# Nanobody replacements against holo-[acyl-carrier-protein] synthase

A leucine set among the arginines of a helix marked the site on the target, holo-[acyl-carrier-protein] synthase from Deinococcus deserti. All structures and binding outcomes here were predicted by computation, and none came from an assay.

Target sequence: MIVAVGHDLIEIERIRRMLLREGPRAQKLFAPCELEYAARLSDPTPSLAARFAAKEAFQKVWPRPHGWRDVWVERERTPDGPFPFTPPVLGFTETIAEEMRERGWVAHLTLTHTKEHASAVVVLEER

Starting nanobody: EVQLVESGGGLVQAGGSLRLSCVASGISYGLYFMAWYRQPPGNERDWVATISSDGTDYADSVKGRFTVSRDNAKNTLYLQMNSLEPEDTATYYCWDLSRMIWGQGTLVTVSS

Residues were numbered sequentially along each chain, not by an antibody scheme. In the starting model, binder Thr50, Trp95 and Leu97 gathered around that leucine, target Leu20, while binder Tyr37 hydrogen-bonded to the target backbone from Leu20 to Gly23. Each mutant was built on, and compared with, the best design so far, called the template.

## 1. Tyr32Lys, Asp57Glu, Ser98Asn

Evaluated the Tyr32Lys, Asp57Glu and Ser98Asn mutant; predicted verdict: beneficial. In CDR2, Asp57 had formed a salt bridge with target Arg21, and the longer glutamate reached Arg17 as well. In CDR3, Ser98 had only grazed the target, whereas asparagine hydrogen-bonded to the backbone of target Ser42. Neither residue at CDR1 position 32 held a steady contact. Either new interaction could have helped, but no replacement was isolated. All three entered the template.

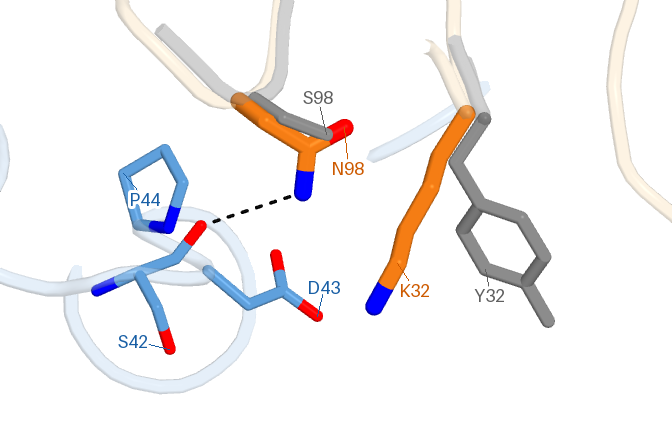
Ser98Asn and Tyr32Lys with target Ser42, Asp43 and Pro44, showing old side chains in gray, new ones in orange and target residues in blue. These views use one predicted model apiece and draw its polar contacts as dashes; only those that persist from model to model count as bonds in the text.

## 2. Phe33Tyr, Leu97His, Asn98Ser

Our calculations indicated that Phe33Tyr, Leu97His and Asn98Ser together strongly disfavored complex formation. In the template, Phe33 of CDR1 lay against target Arg16 and Leu20, and Leu97 of CDR3 against target Arg16, Leu19 and Leu20. The mutant could not be placed reliably. A polar histidine may have suited that nonpolar patch poorly, and serine removed the amide that had reached target Ser42.

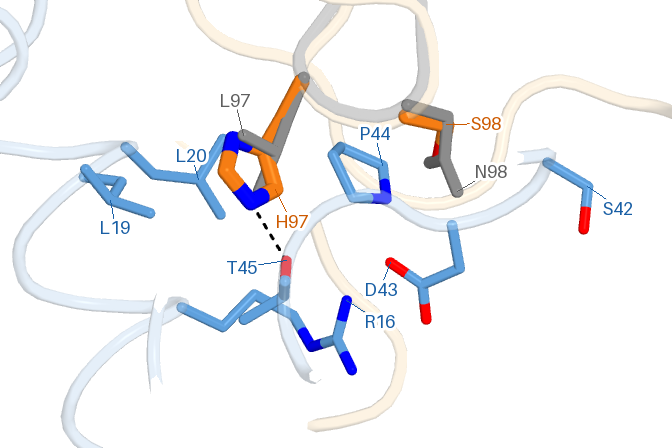
Leu97His and Asn98Ser with target Arg16, Leu19, Leu20 and Ser42.

## 3. Tyr29His, Phe33Leu, Met100Ser

The Tyr29His, Phe33Leu and Met100Ser mutant was predicted to associate far less readily than the template. Tyr29 of CDR1 had bonded to the backbone of target Ser42, and Met100 of CDR3 had nestled among target Leu35, Ala38, Ala39, Pro44 and Leu48. No dependable pose emerged. A small, polar serine probably could not cover that hydrophobic surface, although the CDR1 replacements may also have contributed.

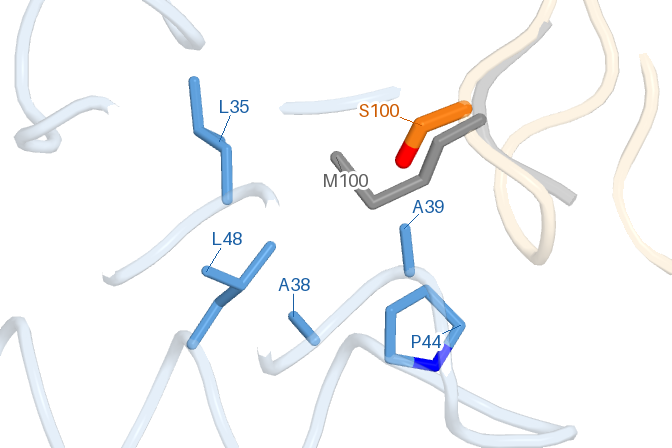
Met100Ser, overlaid on the template pose, with target Leu35, Ala38, Ala39, Pro44 and Leu48.

## 4. Phe33Tyr, Leu97Phe, Asn98Leu

The Phe33Tyr, Leu97Phe and Asn98Leu mutant was expected to bind far less avidly than the template. It enlarged the binder side chains facing target Arg16 and Leu20 and removed the hydrogen-bonding group facing target Ser42. Crowding and a lost bond were plausible causes, but the pose was too uncertain to tell.

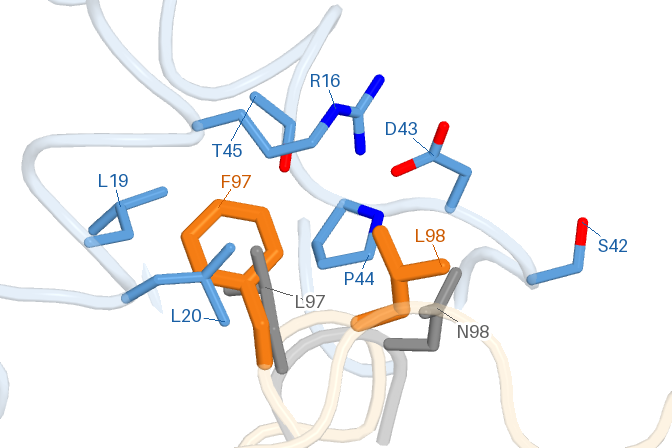
Leu97Phe and Asn98Leu with target Arg16, Leu19, Leu20 and Ser42.

## 5. Asp54Met

Assessed Asp54Met; computed verdict: severely detrimental. Asp54 of CDR2 had sat near target Glu13, so removing its negative charge might have relieved a repulsion. Instead the model lost any well-defined pose. The contacts did not explain this result, and the aspartate stayed.

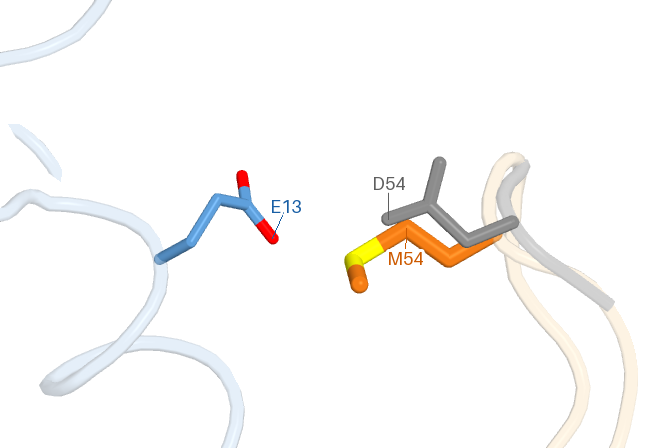
Asp54Met, overlaid on the template pose, with target Glu13.

## 6. Phe33Ile, Thr50Leu, Leu97Gln

By our calculations, Phe33Ile, Thr50Leu and Leu97Gln jointly weighed heavily against complex formation. The original residues, one from each CDR, had all touched target Leu20. The mutant had no trustworthy placement, perhaps because new branching and a polar glutamine disrupted the fit around that leucine.

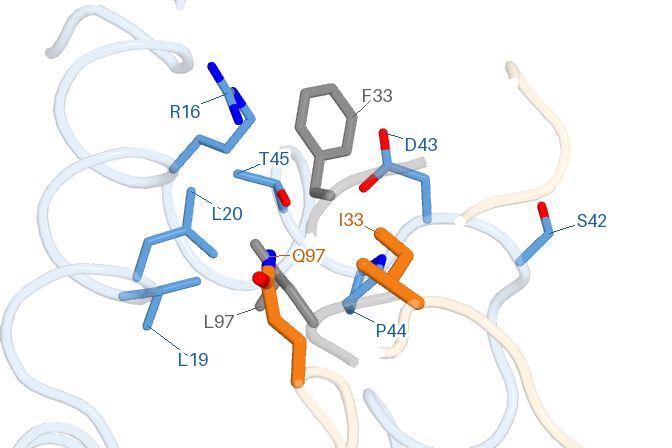
Leu97Gln and Phe33Ile with target Arg16, Leu19 and Leu20.

## 7. Ala35Lys, Asp54Ser, Leu97Phe

With Ala35Lys, Asp54Ser and Leu97Phe, the binder was modelled as associating much less readily than the template. Ala35 of CDR1 had just brushed target Leu20, and a long, charged lysine may have fitted badly there. The mutant also lost the aspartate near target Glu13 and enlarged the side chain facing target Leu19. Its pose was unresolved, and the causes could not be separated.

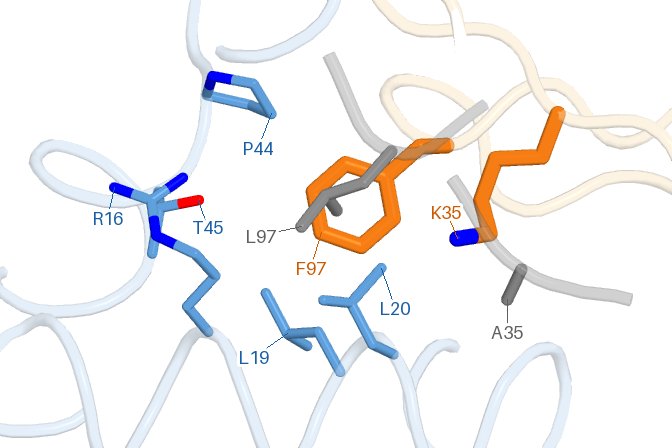
Leu97Phe and Ala35Lys with target Arg16, Leu19, Leu20 and Pro44.

## 8. Tyr29Trp, Phe33Tyr, Leu97Met

The Tyr29Trp, Phe33Tyr and Leu97Met mutant was predicted to bind less avidly than the template. Binder Tyr33 and Met97 kept their predecessors' contacts, and the methionine added target Pro44. Binder Trp29, however, lost the bond to target Ser42 and only skimmed Arg40. Elsewhere, binder Trp102 gained a hydrogen bond to target Gln27, while binder Met100 left target Ala39. The added contacts apparently did not make up for the losses.

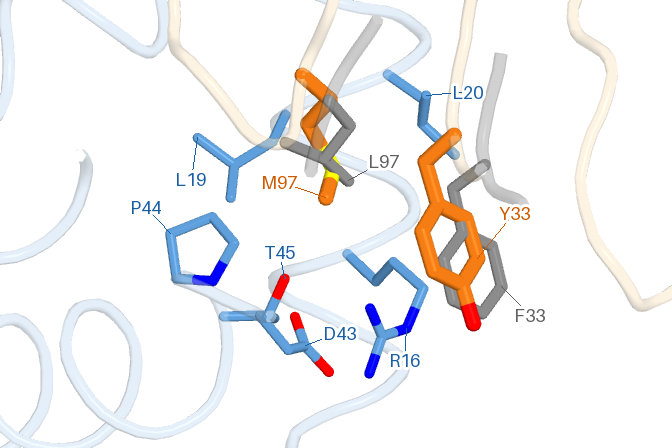
Leu97Met and Phe33Tyr with target Arg16, Leu19, Leu20 and Pro44.

## 9. Tyr29Asn, Phe33Trp, Glu57Ile

Evaluated Tyr29Asn, Phe33Trp and Glu57Ile together; predicted verdict: highly detrimental. Isoleucine could not reproduce the salt bridges to target Arg17 and Arg21, asparagine had less reach toward target Ser42, and tryptophan added bulk beside target Leu20. With no credible pose, each remained a possible cause.

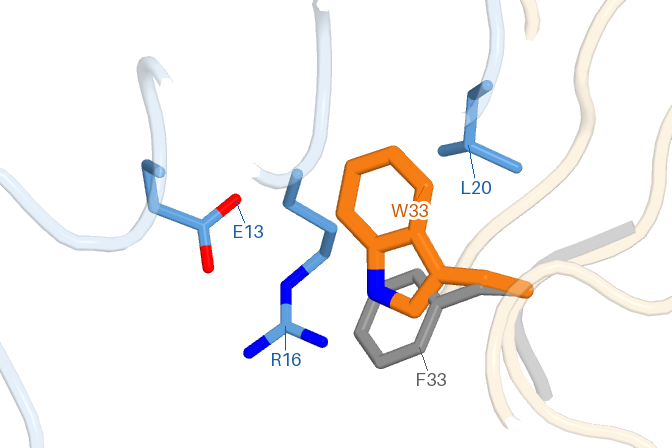
Phe33Trp, overlaid on the template pose, with target Glu13, Arg16 and Leu20.

## 10. Tyr29Ser, Ala35Leu, Trp95Tyr

Our calculations indicated that Tyr29Ser, Ala35Leu and Trp95Tyr greatly disfavored complex formation. Trp95 of CDR3 had rested on target Leu20 and Gln27, whereas tyrosine merely brushed target Leu19 and Gly23. Binder Ser29 held no steady contact. The pose shifted, and binder Leu35 met target Leu20 while binder Phe33 lost both Arg16 and Leu20 of the target. The larger residue at 35 seemingly could not offset the lost packing.

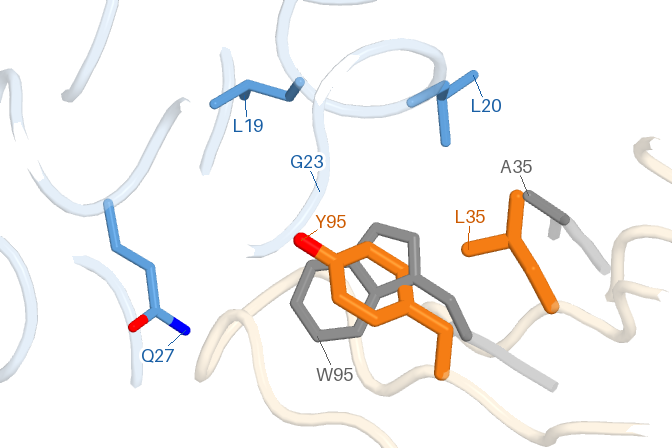
Trp95Tyr and Ala35Leu with target Leu19, Leu20, Gly23 and Gln27.

## 11. Phe33Trp

The Phe33Trp mutant was computed to associate far less readily than the template. Phenylalanine had fitted against target Arg16 and Leu20, and the mutant gave no reliable arrangement. The larger indole may have exceeded the room available at this CDR1 position.

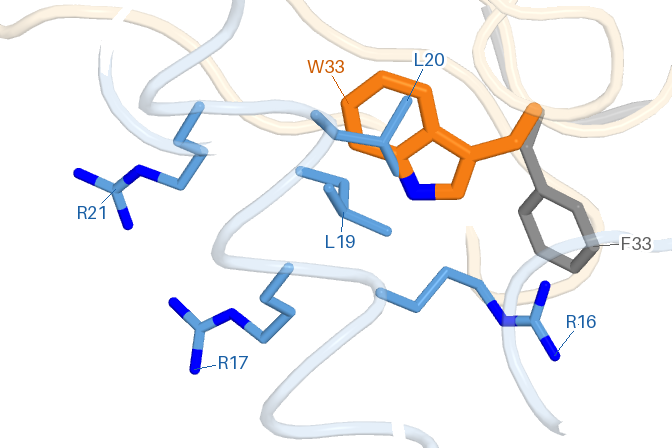
Phe33Trp, overlaid on the template pose, with target Arg16, Arg17, Leu19, Leu20 and Arg21.

## 12. Trp95Val

The Trp95Val mutant was expected to bind much less avidly than the template. Valine touched target Pro24 in place of Leu20 and Gln27. The binder shifted, its Tyr29 moving from target Ser42 to Ala39 and Arg40, and its Phe33 leaving target Arg16. This suggested that the broad indole had helped set the binder's orientation.

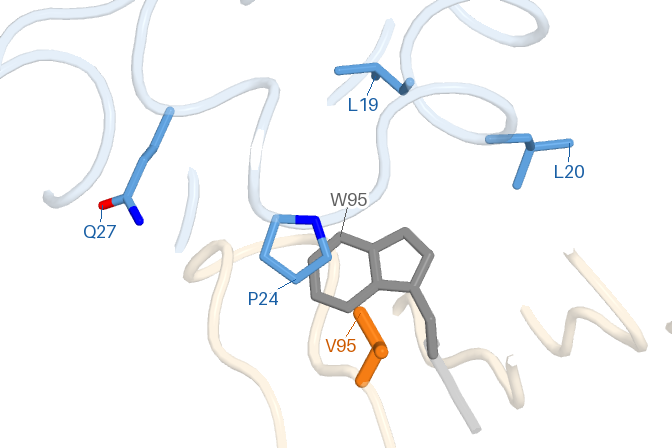
Trp95Val with target Leu19, Leu20, Pro24 and Gln27.

## 13. Phe33Thr

Assessed Phe33Thr; predicted verdict: strongly detrimental. A short, beta-branched side chain replaced the ring that had met target Arg16 and Leu20, and the binder's position became uncertain. Branching close to the backbone may have suited this spot poorly.

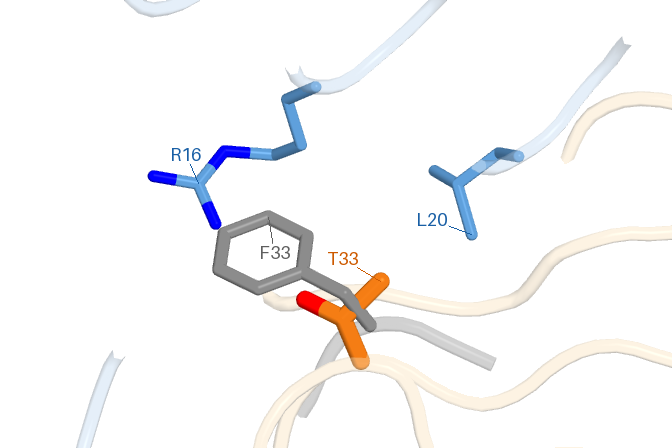
Phe33Thr with target Arg16 and Leu20.

## 14. Asn98Leu

Our calculations indicated that Asn98Leu disfavored complex formation. Leucine traded the hydrogen bond to the target Ser42 backbone for nonpolar contact with target Ala39 and Pro44. The pose moved, and binder Tyr29 lost target Ser42 as well. The amide therefore seemed to help hold the binder in register with this target loop.

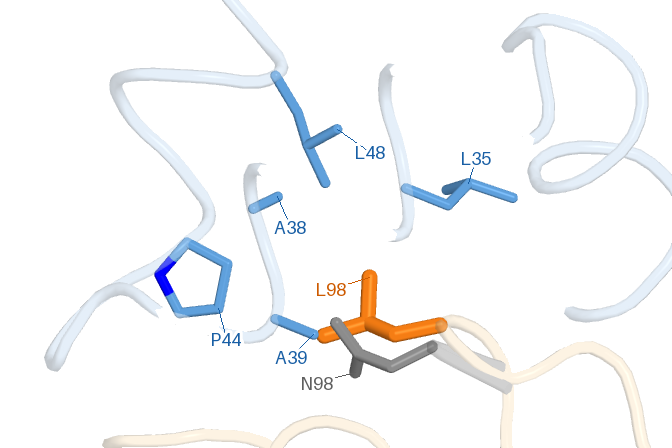
Asn98Leu, with the template overlaid on the new pose, near target Leu35, Ala39 and Pro44.

## 15. Trp95Tyr

With Trp95Tyr alone, the binder was predicted to associate less readily than the template. Tyrosine lay against target Leu20 and Gly23 and bonded to the target Leu19 backbone, but gave up target Gln27. Again the pose shifted, taking binder Tyr29 from target Ser42 to Arg40. The penalty was smaller than with valine, consistent with an aromatic ring partly substituting for the indole.

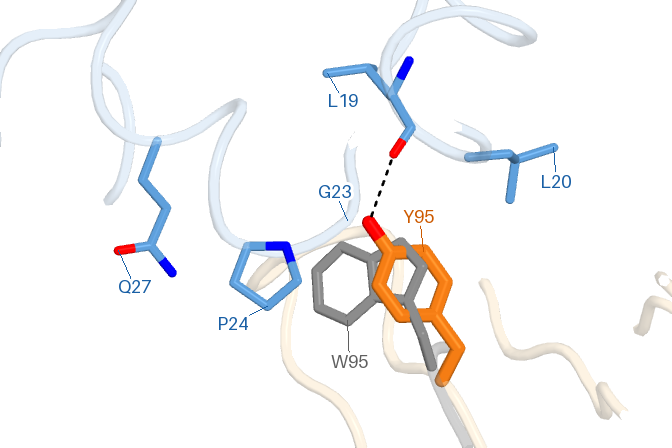
Trp95Tyr with target Leu19, Leu20, Gly23 and Gln27.

## 16. Ala35Lys

The Ala35Lys mutant was expected to bind far less avidly than the template. Alanine had made only glancing contact with target Leu20, yet lysine left no convincing pose. Burying a long, charged side chain beside that leucine was the probable cost.

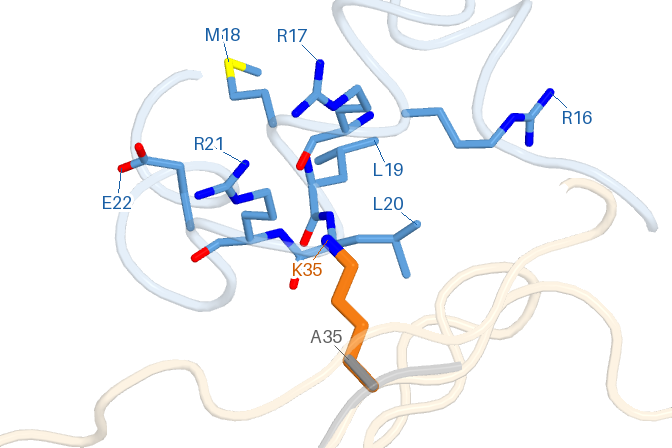
Ala35Lys, overlaid on the template pose, with target Arg16 through Glu22.

## 17. Glu57Tyr

Evaluated Glu57Tyr; computed verdict: severely detrimental. The carboxylate that had paired with target Arg17 and Arg21 gave way to a neutral ring, and the binder could not be located with confidence. As with the isoleucine-bearing mutant, the result fitted a need for negative charge here.

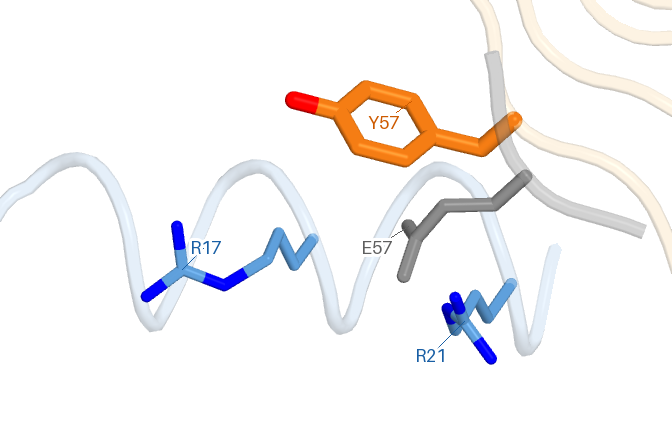
Glu57Tyr with target Arg17 and Arg21.

## 18. Ser52Thr

Our calculations indicated that Ser52Thr favored complex formation. Ser52 of CDR2 had made no lasting contact, whereas threonine lightly touched target Leu20. Its extra methyl group may have extended the nonpolar rim around that leucine, although so faint a contact explained little. Thr52 joined the template.

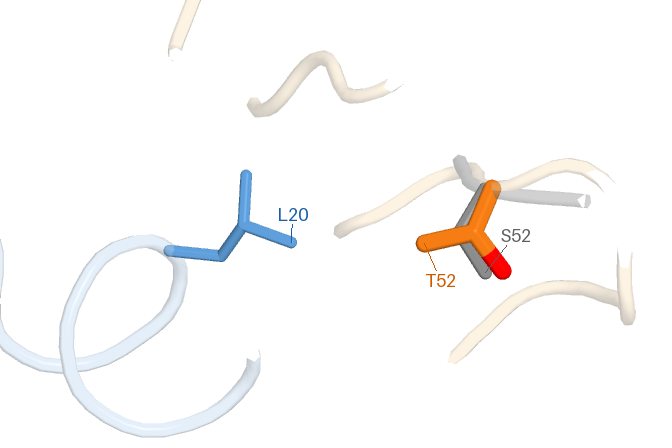
Ser52Thr with target Leu20.

## 19. Phe33Asn

The Phe33Asn mutant was predicted to associate more readily than the template. Asparagine lay against target Arg16 and Leu20 just as phenylalanine had, so the contacts did not account for the gain. A compact amide, without tryptophan's bulk or threonine's beta branch, may have suited this partly polar edge. It was, however, the only replacement here tried alongside binder Thr52. Asn33 was kept.

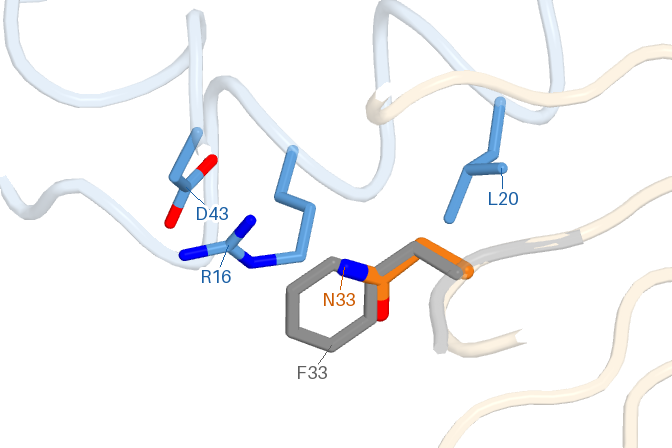
Phe33Asn with target Arg16, Leu20 and Asp43.

## The final design and the target's preferences

The best design was mutant 19, which carried Tyr32Lys, Phe33Asn, Ser52Thr, Asp57Glu and Ser98Asn. It was predicted to bind far better than the starting nanobody, and its interface was modelled with confidence.

Final nanobody: EVQLVESGGGLVQAGGSLRLSCVASGISYGLKNMAWYRQPPGNERDWVATITSDGTEYADSVKGRFTVSRDNAKNTLYLQMNSLEPEDTATYYCWDLNRMIWGQGTLVTVSS

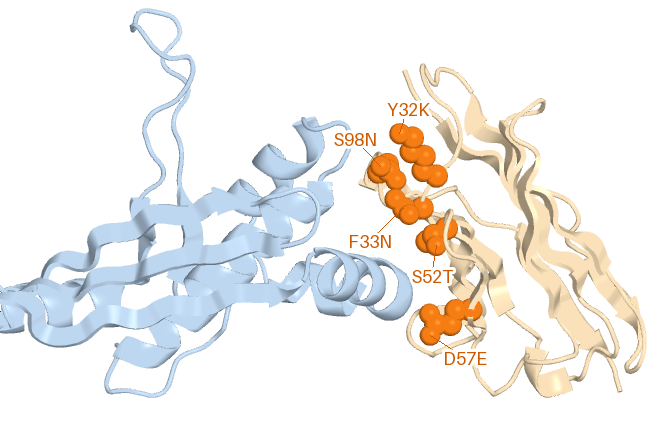
The final complex, with the target in pale blue, the binder in pale orange and side chains that differ from the start as orange spheres.

The predictions favored a close fit around target Leu20, provided by the binder's large aromatic Trp95, aliphatic Leu97 and compact Asn33, Ala35, Thr50 and Thr52. They also favored an acidic Glu57 facing target Arg17 and Arg21, and hydrogen bonds from binder Tyr29 and Asn98 to the target Ser42 backbone. The binder's hydrophobic Met100 covered target Ala38, Ala39 and Pro44. Support for binder positions 29, 50, 97 and 100 was less direct, since they changed only in combinations.

The framework was never varied but shared the modelled interface. Its Tyr37 bonded to the target backbone, its Trp47 and Trp102 rested on target Arg21 and Pro24 respectively, and its Glu44 paired with target Arg25.

On the binder, the predictions disfavored lysine at 35, tryptophan or threonine at 33, smaller residues at 95, loss of the charge at 57, leucine at 98 and, for reasons that remained unclear, methionine at 54. Every mutant that settled into a shifted pose fared worse despite new contacts, so the favored binder held the Leu20 helix and the Ser42 loop of the target at once.